# Mutating a minibinder against phosphomevalonate kinase

The starting design is a helical minibinder of 92 residues, set against phosphomevalonate kinase from the insect group Neoptera. None of the binders here has been made or tested, so every structure and binding effect is a prediction.

Target sequence: MSPRVVLLFSGKRKSGKDYLTDHLQQLLKDKCEIIKISAPIKHYWAKQNNLNFNELLSNSDYKELHRLEMIRWSDSIREKDYGYFCRQACKDAKEKPIWIVSDIRRKTDIRWFKDTYKDLVRTIHIEADEETRKSRGFHYKDGVDNVASECDLDDFHDWDLVINNGEGGLKLQDQMDSILALCKNLL

Starting binder sequence: MKSFEERLKEVIEEVLTEEERKRLAEALNVPIEQMPLGVGIYFLLFWGPADALINFLVENGVSREKAEEVDKFLKENYDELENFYDEWLEDN

Computed backbone of the complex, before any changes:
């Protein structure tokens, strides 16, 4: 059973994206499934390498090797098959009418979903101004906020819906109504 | 201002008894002081299967209600957990 709608959520750190997607899941309950594209990256690498938690926590050489090898592996996979992790995340997902992909960070992710699920795809960007994000504890960090997974969508503008989750934004109920309106003709 | 690791430790200590925490540390094969981080890393690394952390906690003697409370905290703070983990991997 295929999904009837695929919702792609994007948002920077402390934008409130996870709060909104979690609330949407609570509202939709068994009609939806949350999908994380990052999960197969970490999951498959850890499983394939029989990750030793004690060594990871106590041995800096083990930790560093794990980090470097995971990064190299994920980059090499993406270069050969840009949709690999999106496809694996969908393969692991339960069949539900609504799929919520909560961590879209790259244009190639959006391209893959639009190519695969076509008119079932709706794209949602959650934004909050820098002052609002700082009030939620955001501190810019080199190596975290300037990497591709955090910046690739900065110049992407073709969102079906943009939700301002800052001071002047809509209340939660109105935000949920806007998201559900995207689904109206597909359910 | 508390770090994500400190907040996770506090949630785990509030929700789980000392005996439950010791049992989980043994199951994760980590020292007790590293068990909260181990729970967070387990959640992050095995997210794919539905309820993977909840099932792991229940299998190790935690009530489902408590397991769901820990899982809820990690779900609601997923971006912070992932950022913490990515930064933590880069630390020496």
């Amino acid at each position: 059973m295929s999904p009837r709608v695929v919702l792609l959520f994007s948002g920077k750190r402390k934008s409130g994206k996870d709060y909104l997607t979690d609330h949407l899941q609570q509202l939709l309950k068994d009609k939806c499934e949350i999908i994380k594209i990052s999960a197969p990256i970490k999951h498959y690498w850890a499983k394939q390498n029989n990750l030793n938690f004690n060594e990871l926590l106590s041995n800096s050489d083990y930790k560093e090797l794990h980090r470097l090898e995971m990064i190299r592996w994920s980059d090499s996979i993406r270069e050969k098959d840009y949709g690999y992790f999106c496809r694996q995340a969908c393969k692991d997902a339960k069949e539900k009418p609504i799929w919520i992909v909560s961590d879209i960070r790259r244009k190639t992710d959006i391209r893959w979903f639009k190519d695969t699920y076509k008119d079932l795809v709706r794209t949602i960007h959650i934004e909050a101004d820098e002052e609002t994000r700082k009030s939620r504890g955001f501190h810019y960090k080199d190596g975290v906020d300037n990497v591709a997974s955090e910046c690739d969508l900065d110049d992407f503008h073709d969102w079906d819906l943009v939700i301002n989750n800052g001071e002047g934004g809509l209340k939660l109920q109105d935000q949920m109504d806007s998201i559900l309106a995207l689904c109206k003709n597909l359910l | 201002m508390k770090s994500f690791e400190e907040r996770l430790k506090e949630v785990i200590e509030e929700v789980l008894t000392e005996e439950e925490r010791k049992r989980l540390a043994e199951a994760l094969n980590v020292p007790i002081e590293q068990m909260p981080l181990g729970v967070g890393i387990y959640f992050l690394l095995f997210w794919g299967p539905a309820d993977a952390l909840i099932n792991f906690l229940v299998e190790n003697g935690v009530s489902r209600e408590k397991a769901e409370e820990v899982d809820k905290f990690l779900k609601e703070n997923y971006d912070e957990l992932e950022n913490f983990y990515d930064e933590w991997l880069e630390d020496n």

The binder sits on two neighboring surfaces. Its L28, V30, Q34, L37, I41 and Y42, mostly in helix 3, cover a hydrophobic patch formed by target F53, L56 and L57. Helix 5 runs over more polar ground, where binder Y78 lies against target K36, binder D79 is near target D18, and binder E82 and D86 form salt bridges with target K42. Near the end of that helix, binder W88 reaches back to the hydrophobic patch.

Each mutant is built on the best binder so far, called the template, and compared with it. Mutations always refer to binder positions.

Mutant 1. Here Y78W/E82D raises predicted binding by a large margin. In helix 5, the tryptophan keeps the tyrosine's contact with target K36 and spreads onto I34 and A39. The shorter acid at 82 gives up a hydrogen bond to target S38 but pairs with K36 as well as K42. Either mutation could be responsible, and both enter the template.

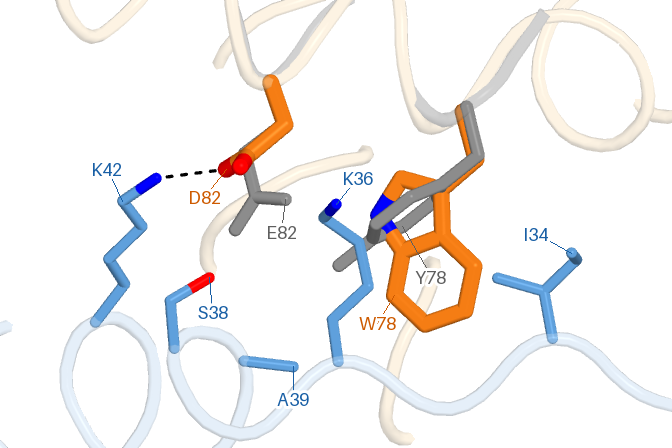
Y78W/E82D by target I34, K36, S38, A39 and K42, with the old binder laid onto the new pose, old side chains in gray, new ones in orange and target residues in blue. Only one of the repeated predictions is pictured each time, with dashes for its possible hydrogen bonds; the text counts only contacts that most of the models share.

Mutant 2. For this binder, G38A is predicted to be about binding-neutral. The helix 3 glycine only grazes target F53, and alanine brushes F53 and L57 just as lightly. Binder D79 also loses a salt bridge to target K36. The added methyl probably buries too little to matter, and the template keeps glycine.

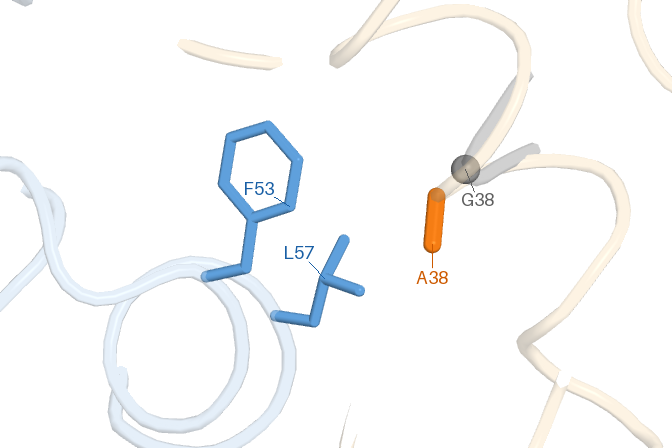
G38A beside target F53 and L57.

Mutant 3. V30T/D91W makes modelled binding much weaker. Both positions are in loops: the valine rests on target F53 and L57, and the aspartate has a backbone hydrogen bond with target K63. The mutant cannot be placed reliably, so there are no new contacts to explain the loss. A hydroxyl on the hydrophobic patch or extra bulk at 91 might be at fault, and neither is kept.

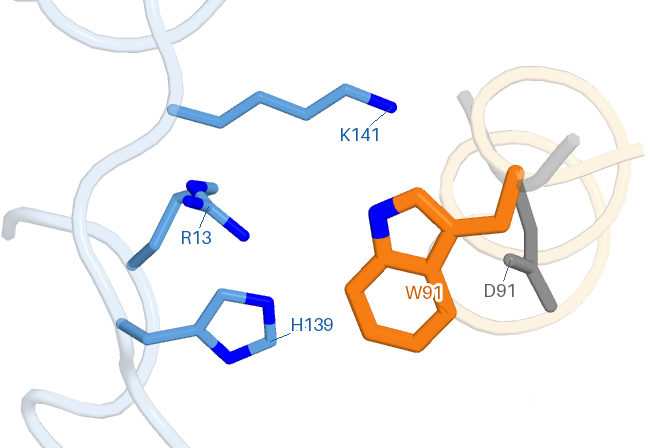
D91W near target R13, H139 and K141, with the mutant laid onto the earlier design's pose.

Mutant 4. In terms of predicted binding, F46G/W78Y is an improvement over the template. At the end of helix 3, a phenylalanine lying against target K47 gives way to a glycine that skims H43. The restored tyrosine at 78 holds target I34 and K36 but does not reach A39. The contacts alone do not explain why smaller residues do better. The template now differs from the start by F46G/E82D.

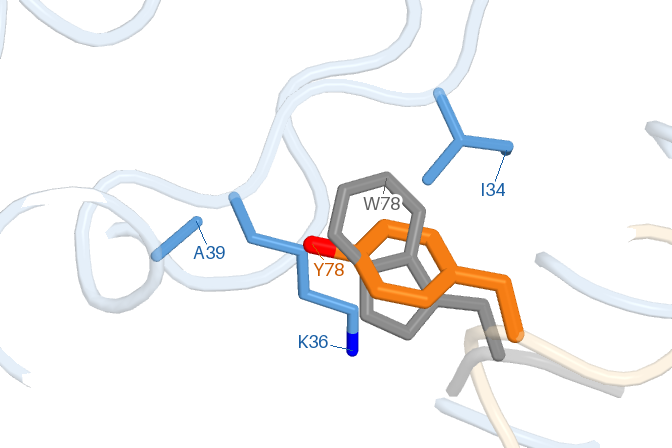
W78Y with target I34, K36 and A39.

Mutant 5. The model suggests that N83R/D86Q leaves affinity for the target far lower than before. In helix 5, arginine replaces the asparagine's hydrogen bond to target D18 with salt bridges to D18 and D22. Glutamine at 86, however, loses the salt bridge to target K42 and hardly meets that lysine. That loss may outweigh the new pairings, though the arginine could carry its own cost. Both are dropped.

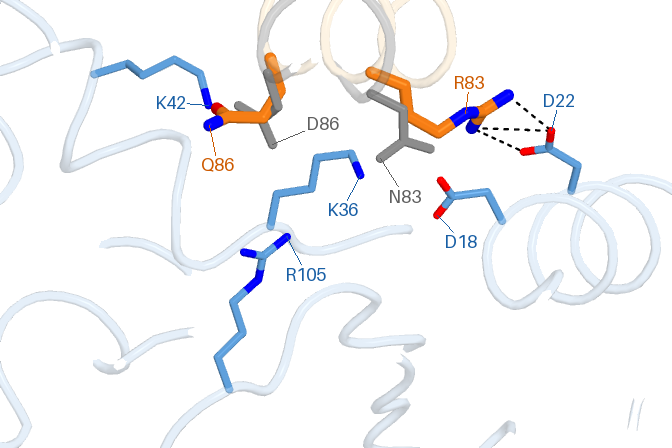
N83R/D86Q among target D18, D22, K36, K42 and R105.

Mutant 6. Here I41A sharply lowers predicted binding. The isoleucine projects from helix 3 onto target F53, and with alanine no dependable bound structure emerges. Trimming the side chain to a methyl plausibly leaves a hole in the hydrophobic contact, so isoleucine stays.

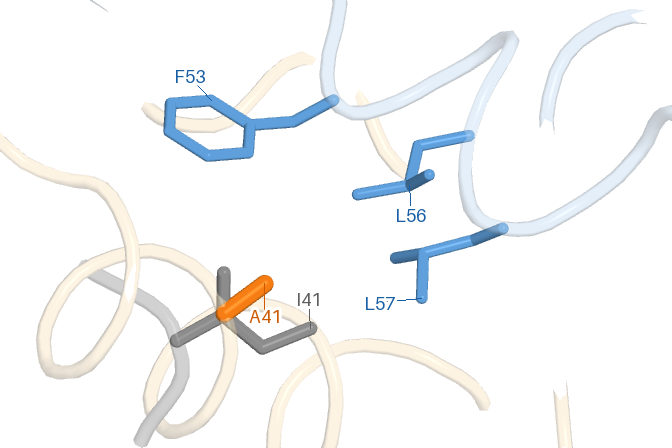
I41A facing target F53, L56 and L57.

Mutant 7. For this binder, D79N is expected to help binding. The helix 5 aspartate has a hydrogen bond to target T21 and a salt bridge to K36, but sits close to the negative D22. Asparagine is similar in size, uncharged, and able to donate hydrogen bonds as well as accept them. It bonds to target T21, D22, K36 and S102, touches I34 and makes a backbone hydrogen bond with Q25. Binder E80 and N83 also gain contact with target D22, consistent with relieved repulsion. D79N joins the template.

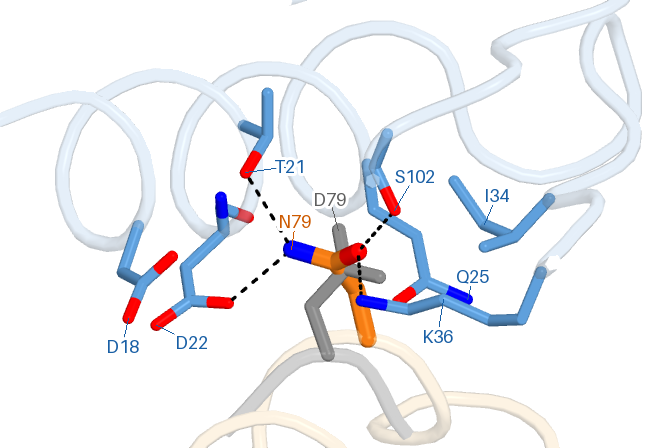
D79N amid target D18, T21, D22, Q25, I34, K36 and S102.

Mutant 8. D82E/N83D makes computed binding far weaker. Glutamate at 82 retains the salt bridges to target K36 and K42 and adds a hydrogen bond to S38. Aspartate at 83 loses the asparagine's hydrogen bonds to target D22 and K36 and puts a negative charge beside D18. That repulsion is a likely contributor, but the longer acid may share the blame. The template is unchanged.

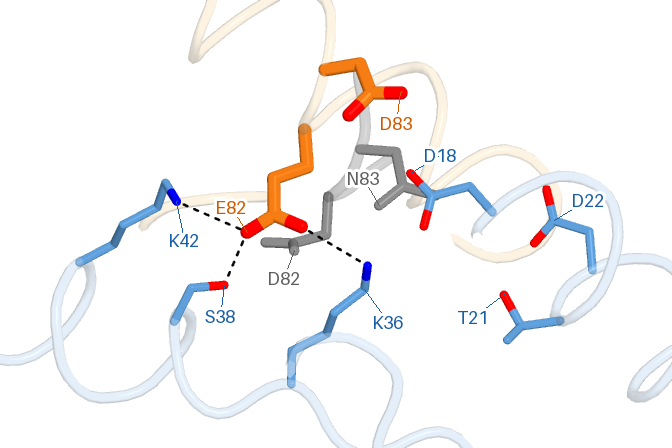
D82E/N83D with target D18, T21, D22, K36, S38 and K42.

Mutant 9. In terms of modelled binding, N29M/I41H is a long step backward. The loop residue at 29 loses its backbone hydrogen bond with target N54, which methionine scarcely reaches. Histidine at 41 still meets target F53 but trades L56 for L57. A polar ring probably suits this greasy patch less well than isoleucine, although its effect is not isolated. Neither mutation carries forward.

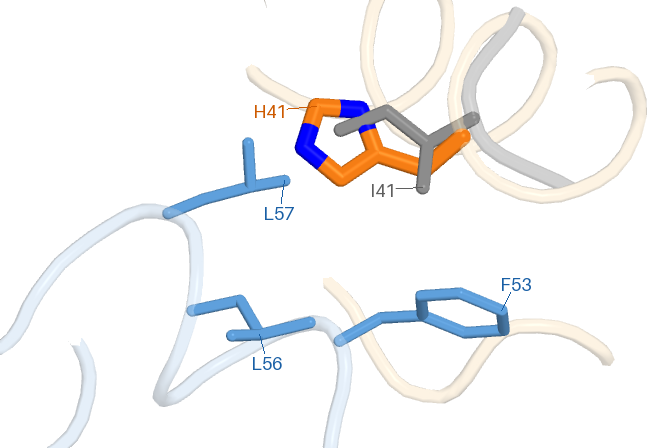
I41H against target F53, L56 and L57.

Mutant 10. The model suggests that N79D/D82E leaves affinity much lower than the template's. Aspartate at 79 regains a salt bridge to target K36, but gives up the amide's hydrogen bond network and faces the like charges of D18 and D22. Glutamate at 82 bonds to target S38 and K42 while losing its salt bridge to K36. The result fits the preference for asparagine in mutant 7, and the template stands.

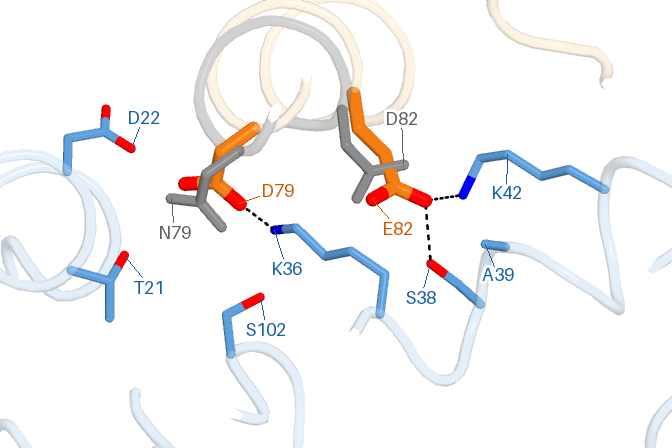
N79D/D82E near target T21, D22, K36, S38, K42 and S102.

Mutant 11. Here D82K lowers predicted binding drastically. The aspartate bridges target K36 and K42, whereas the lysine mutant finds no convincing position on the target. Reversing the charge presumably turns attraction into repulsion, and the nearby target D103 does not appear to compensate. Aspartate is retained.

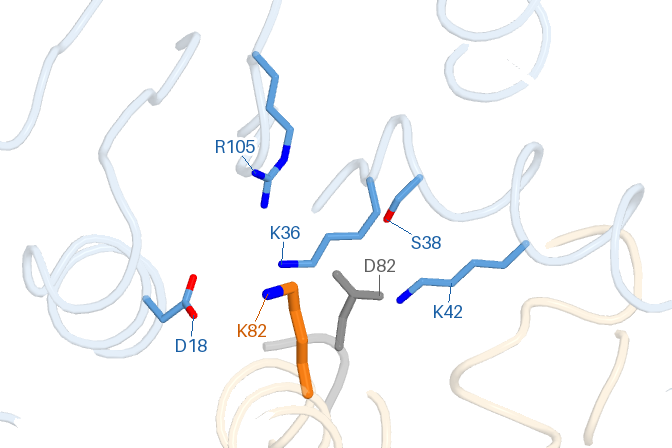
D82K among target D18, K36, S38, K42 and R105.

Mutant 12. For this binder, Y42R/Y78H greatly hinders computed binding. Arginine at 42 lies on target F53 as the tyrosine does, but brings a charge to a hydrophobic surface. Histidine at 78 lets go of target I34 and K36, and binder K75 and E76 lose their backbone hydrogen bonds with target Q25. Either site could account for the drop, and both tyrosines remain.

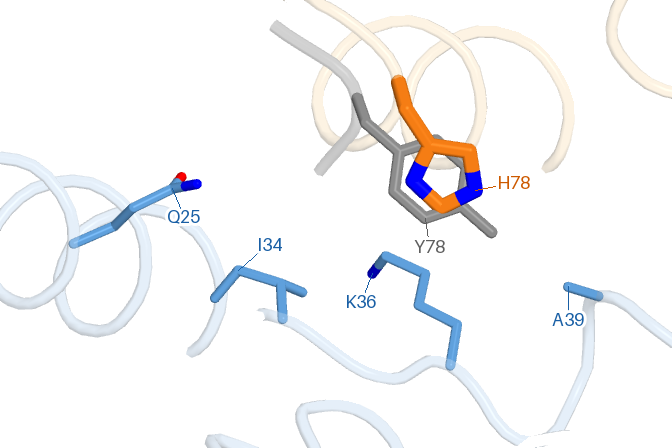
Y78H beside target Q25, I34, K36 and A39.

Mutant 13. G46F makes predicted binding weaker. Phenylalanine leans on target K47, where glycine offers only a faint touch on H43, yet the adjacent binder W47 loses contact with target Q88. Glycine may give the loop after helix 3 the room or flexibility to seat that tryptophan. This single reversal suggests that F46G contributes to the gain in mutant 4, and glycine stays.

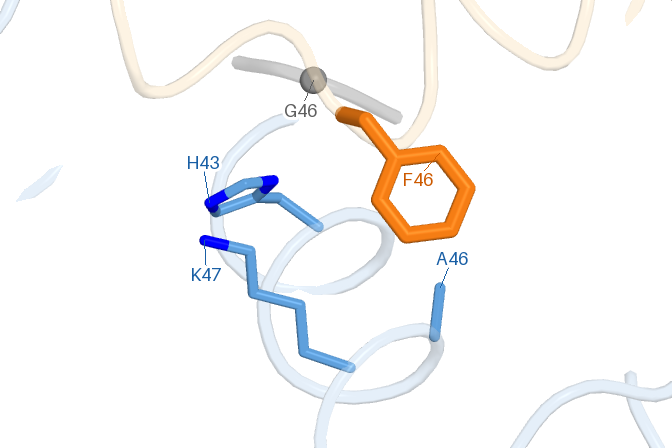
G46F next to target H43, A46 and K47.

Mutant 14. In terms of expected binding, E80H/D82N is a step backward from the template. Histidine at 80 in helix 5 preserves the contacts with target D22 while removing a like charge. Asparagine at 82 still touches target K36 and hydrogen bonds to K42, but forms no salt bridges. The missing charge at 82 seems the likelier cause, and the pair is set aside.

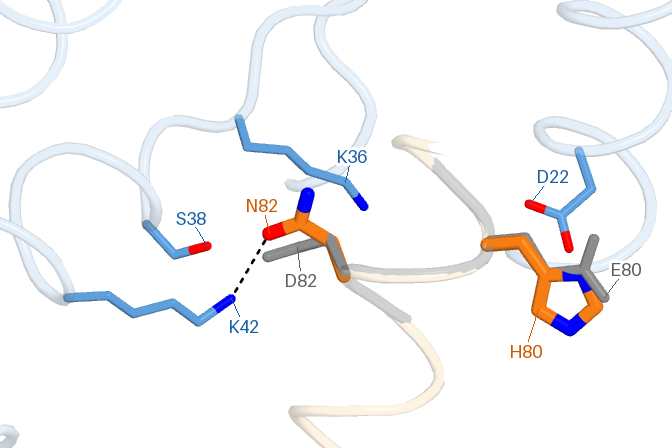
E80H/D82N with target D22, K36, S38 and K42.

Mutant 15. The model suggests that Y78E leaves affinity lower than before. The tyrosine covers target I34 and K36, while glutamate makes no lasting contact despite the nearby lysine. Binder W47 also slips off target A39, P40 and H43. The site appears to reward a broad ring more than a complementary charge, so the template keeps tyrosine.

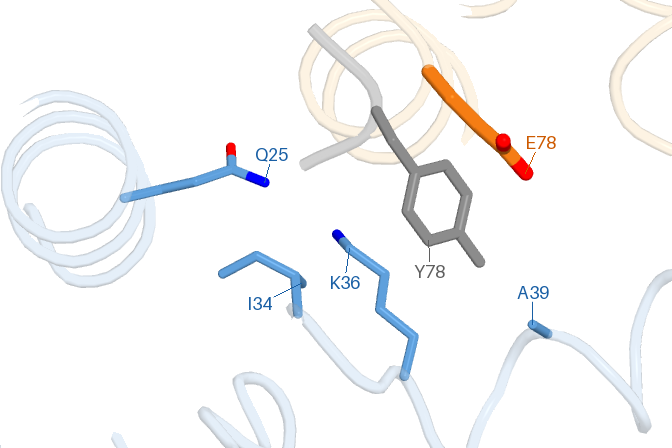
Y78E near target Q25, I34, K36 and A39.

Mutant 16. Here I41M lowers modelled binding. Methionine stays on target F53 but, like histidine, exchanges L56 for L57. Binder V30 and L45 pick up contacts, without making up the difference. The loss is milder than with alanine, suggesting that hydrophobic bulk helps and that the branched isoleucine fits better still. The mutation is not kept.

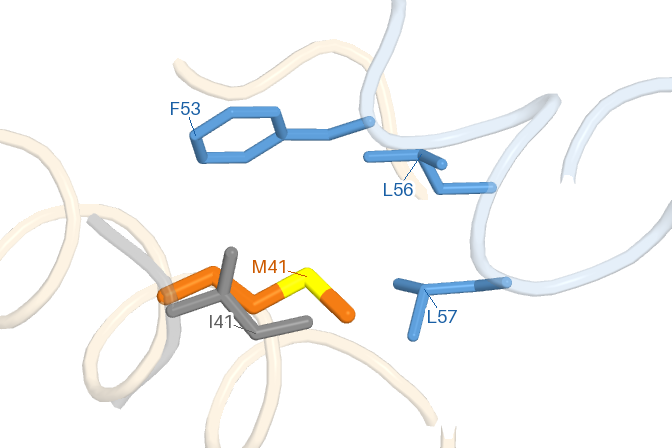
I41M by target F53, L56 and L57.

Mutant 17. For this binder, Q34K/W47R is predicted to hinder binding. Lysine at 34 in helix 3 keeps the contact with target L57 and adds a hydrogen bond to its backbone. The loop tryptophan nestles among target A39, P40, H43, Y44, Q88 and A89, and arginine abandons all of these for a salt bridge with D92. Losing that broad packing probably costs more than the polar contacts return, and the template holds.

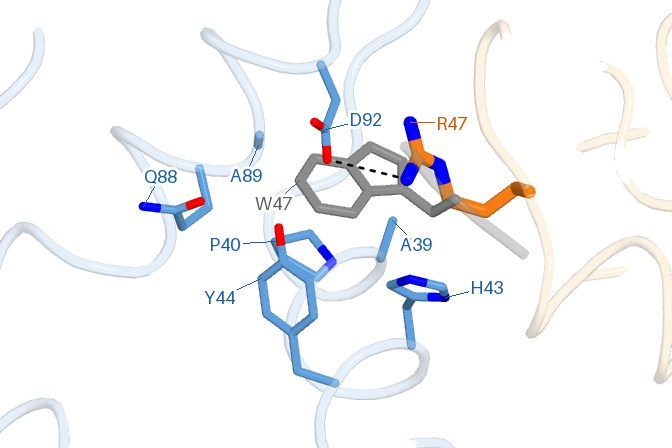
W47R with target A39, P40, H43, Y44, Q88, A89 and D92.

The best design overall is mutant 7, which carries F46G/D79N/E82D relative to the start. It is predicted to bind far better than the starting design, and its interface is modelled with confidence.

Final binder sequence: MKSFEERLKEVIEEVLTEEERKRLAEALNVPIEQMPLGVGIYFLLGWGPADALINFLVENGVSREKAEEVDKFLKENYNELDNFYDEWLEDN

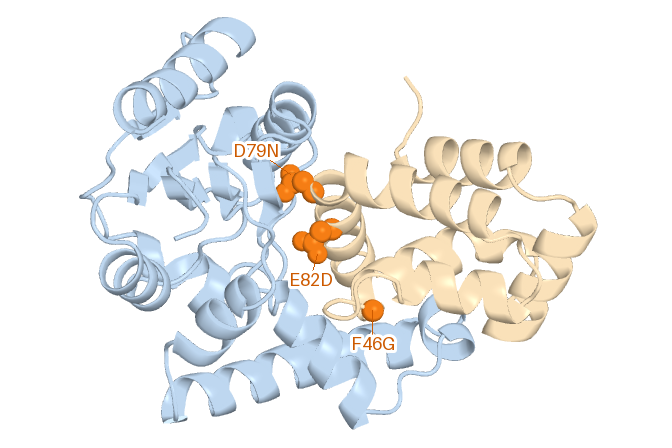
The whole final complex, with the target in pale blue, the binder in pale orange and the side chains that differ from the start as orange spheres.

On the patch of target F53, L56 and L57, the predictions favor well-fitted hydrophobic side chains. Binder I41 does better than a smaller or more flexible replacement, with V30, L37, Y42 and W88 filling out the contact. Mutants that bring polarity or charge to 30, 41 or 42 fare poorly, though each carries a second mutation. Nearby, the predictions favor glycine at binder position 46 and, less directly, tryptophan at 47.

Along helix 5, they favor a large aromatic ring at binder position 78, over target I34 and K36. Position 79, and probably 83, is best served by a neutral amide that can hydrogen bond beside target D18 and D22 without repelling them. Position 82 calls for an acid between target K36 and K42, with aspartate in the best designs, and an acid at 86 likely helps hold target K42. The changes to avoid are negative charge at 79 or 83, positive charge at 82, and trading broad hydrophobic packing for the prospect of a salt bridge.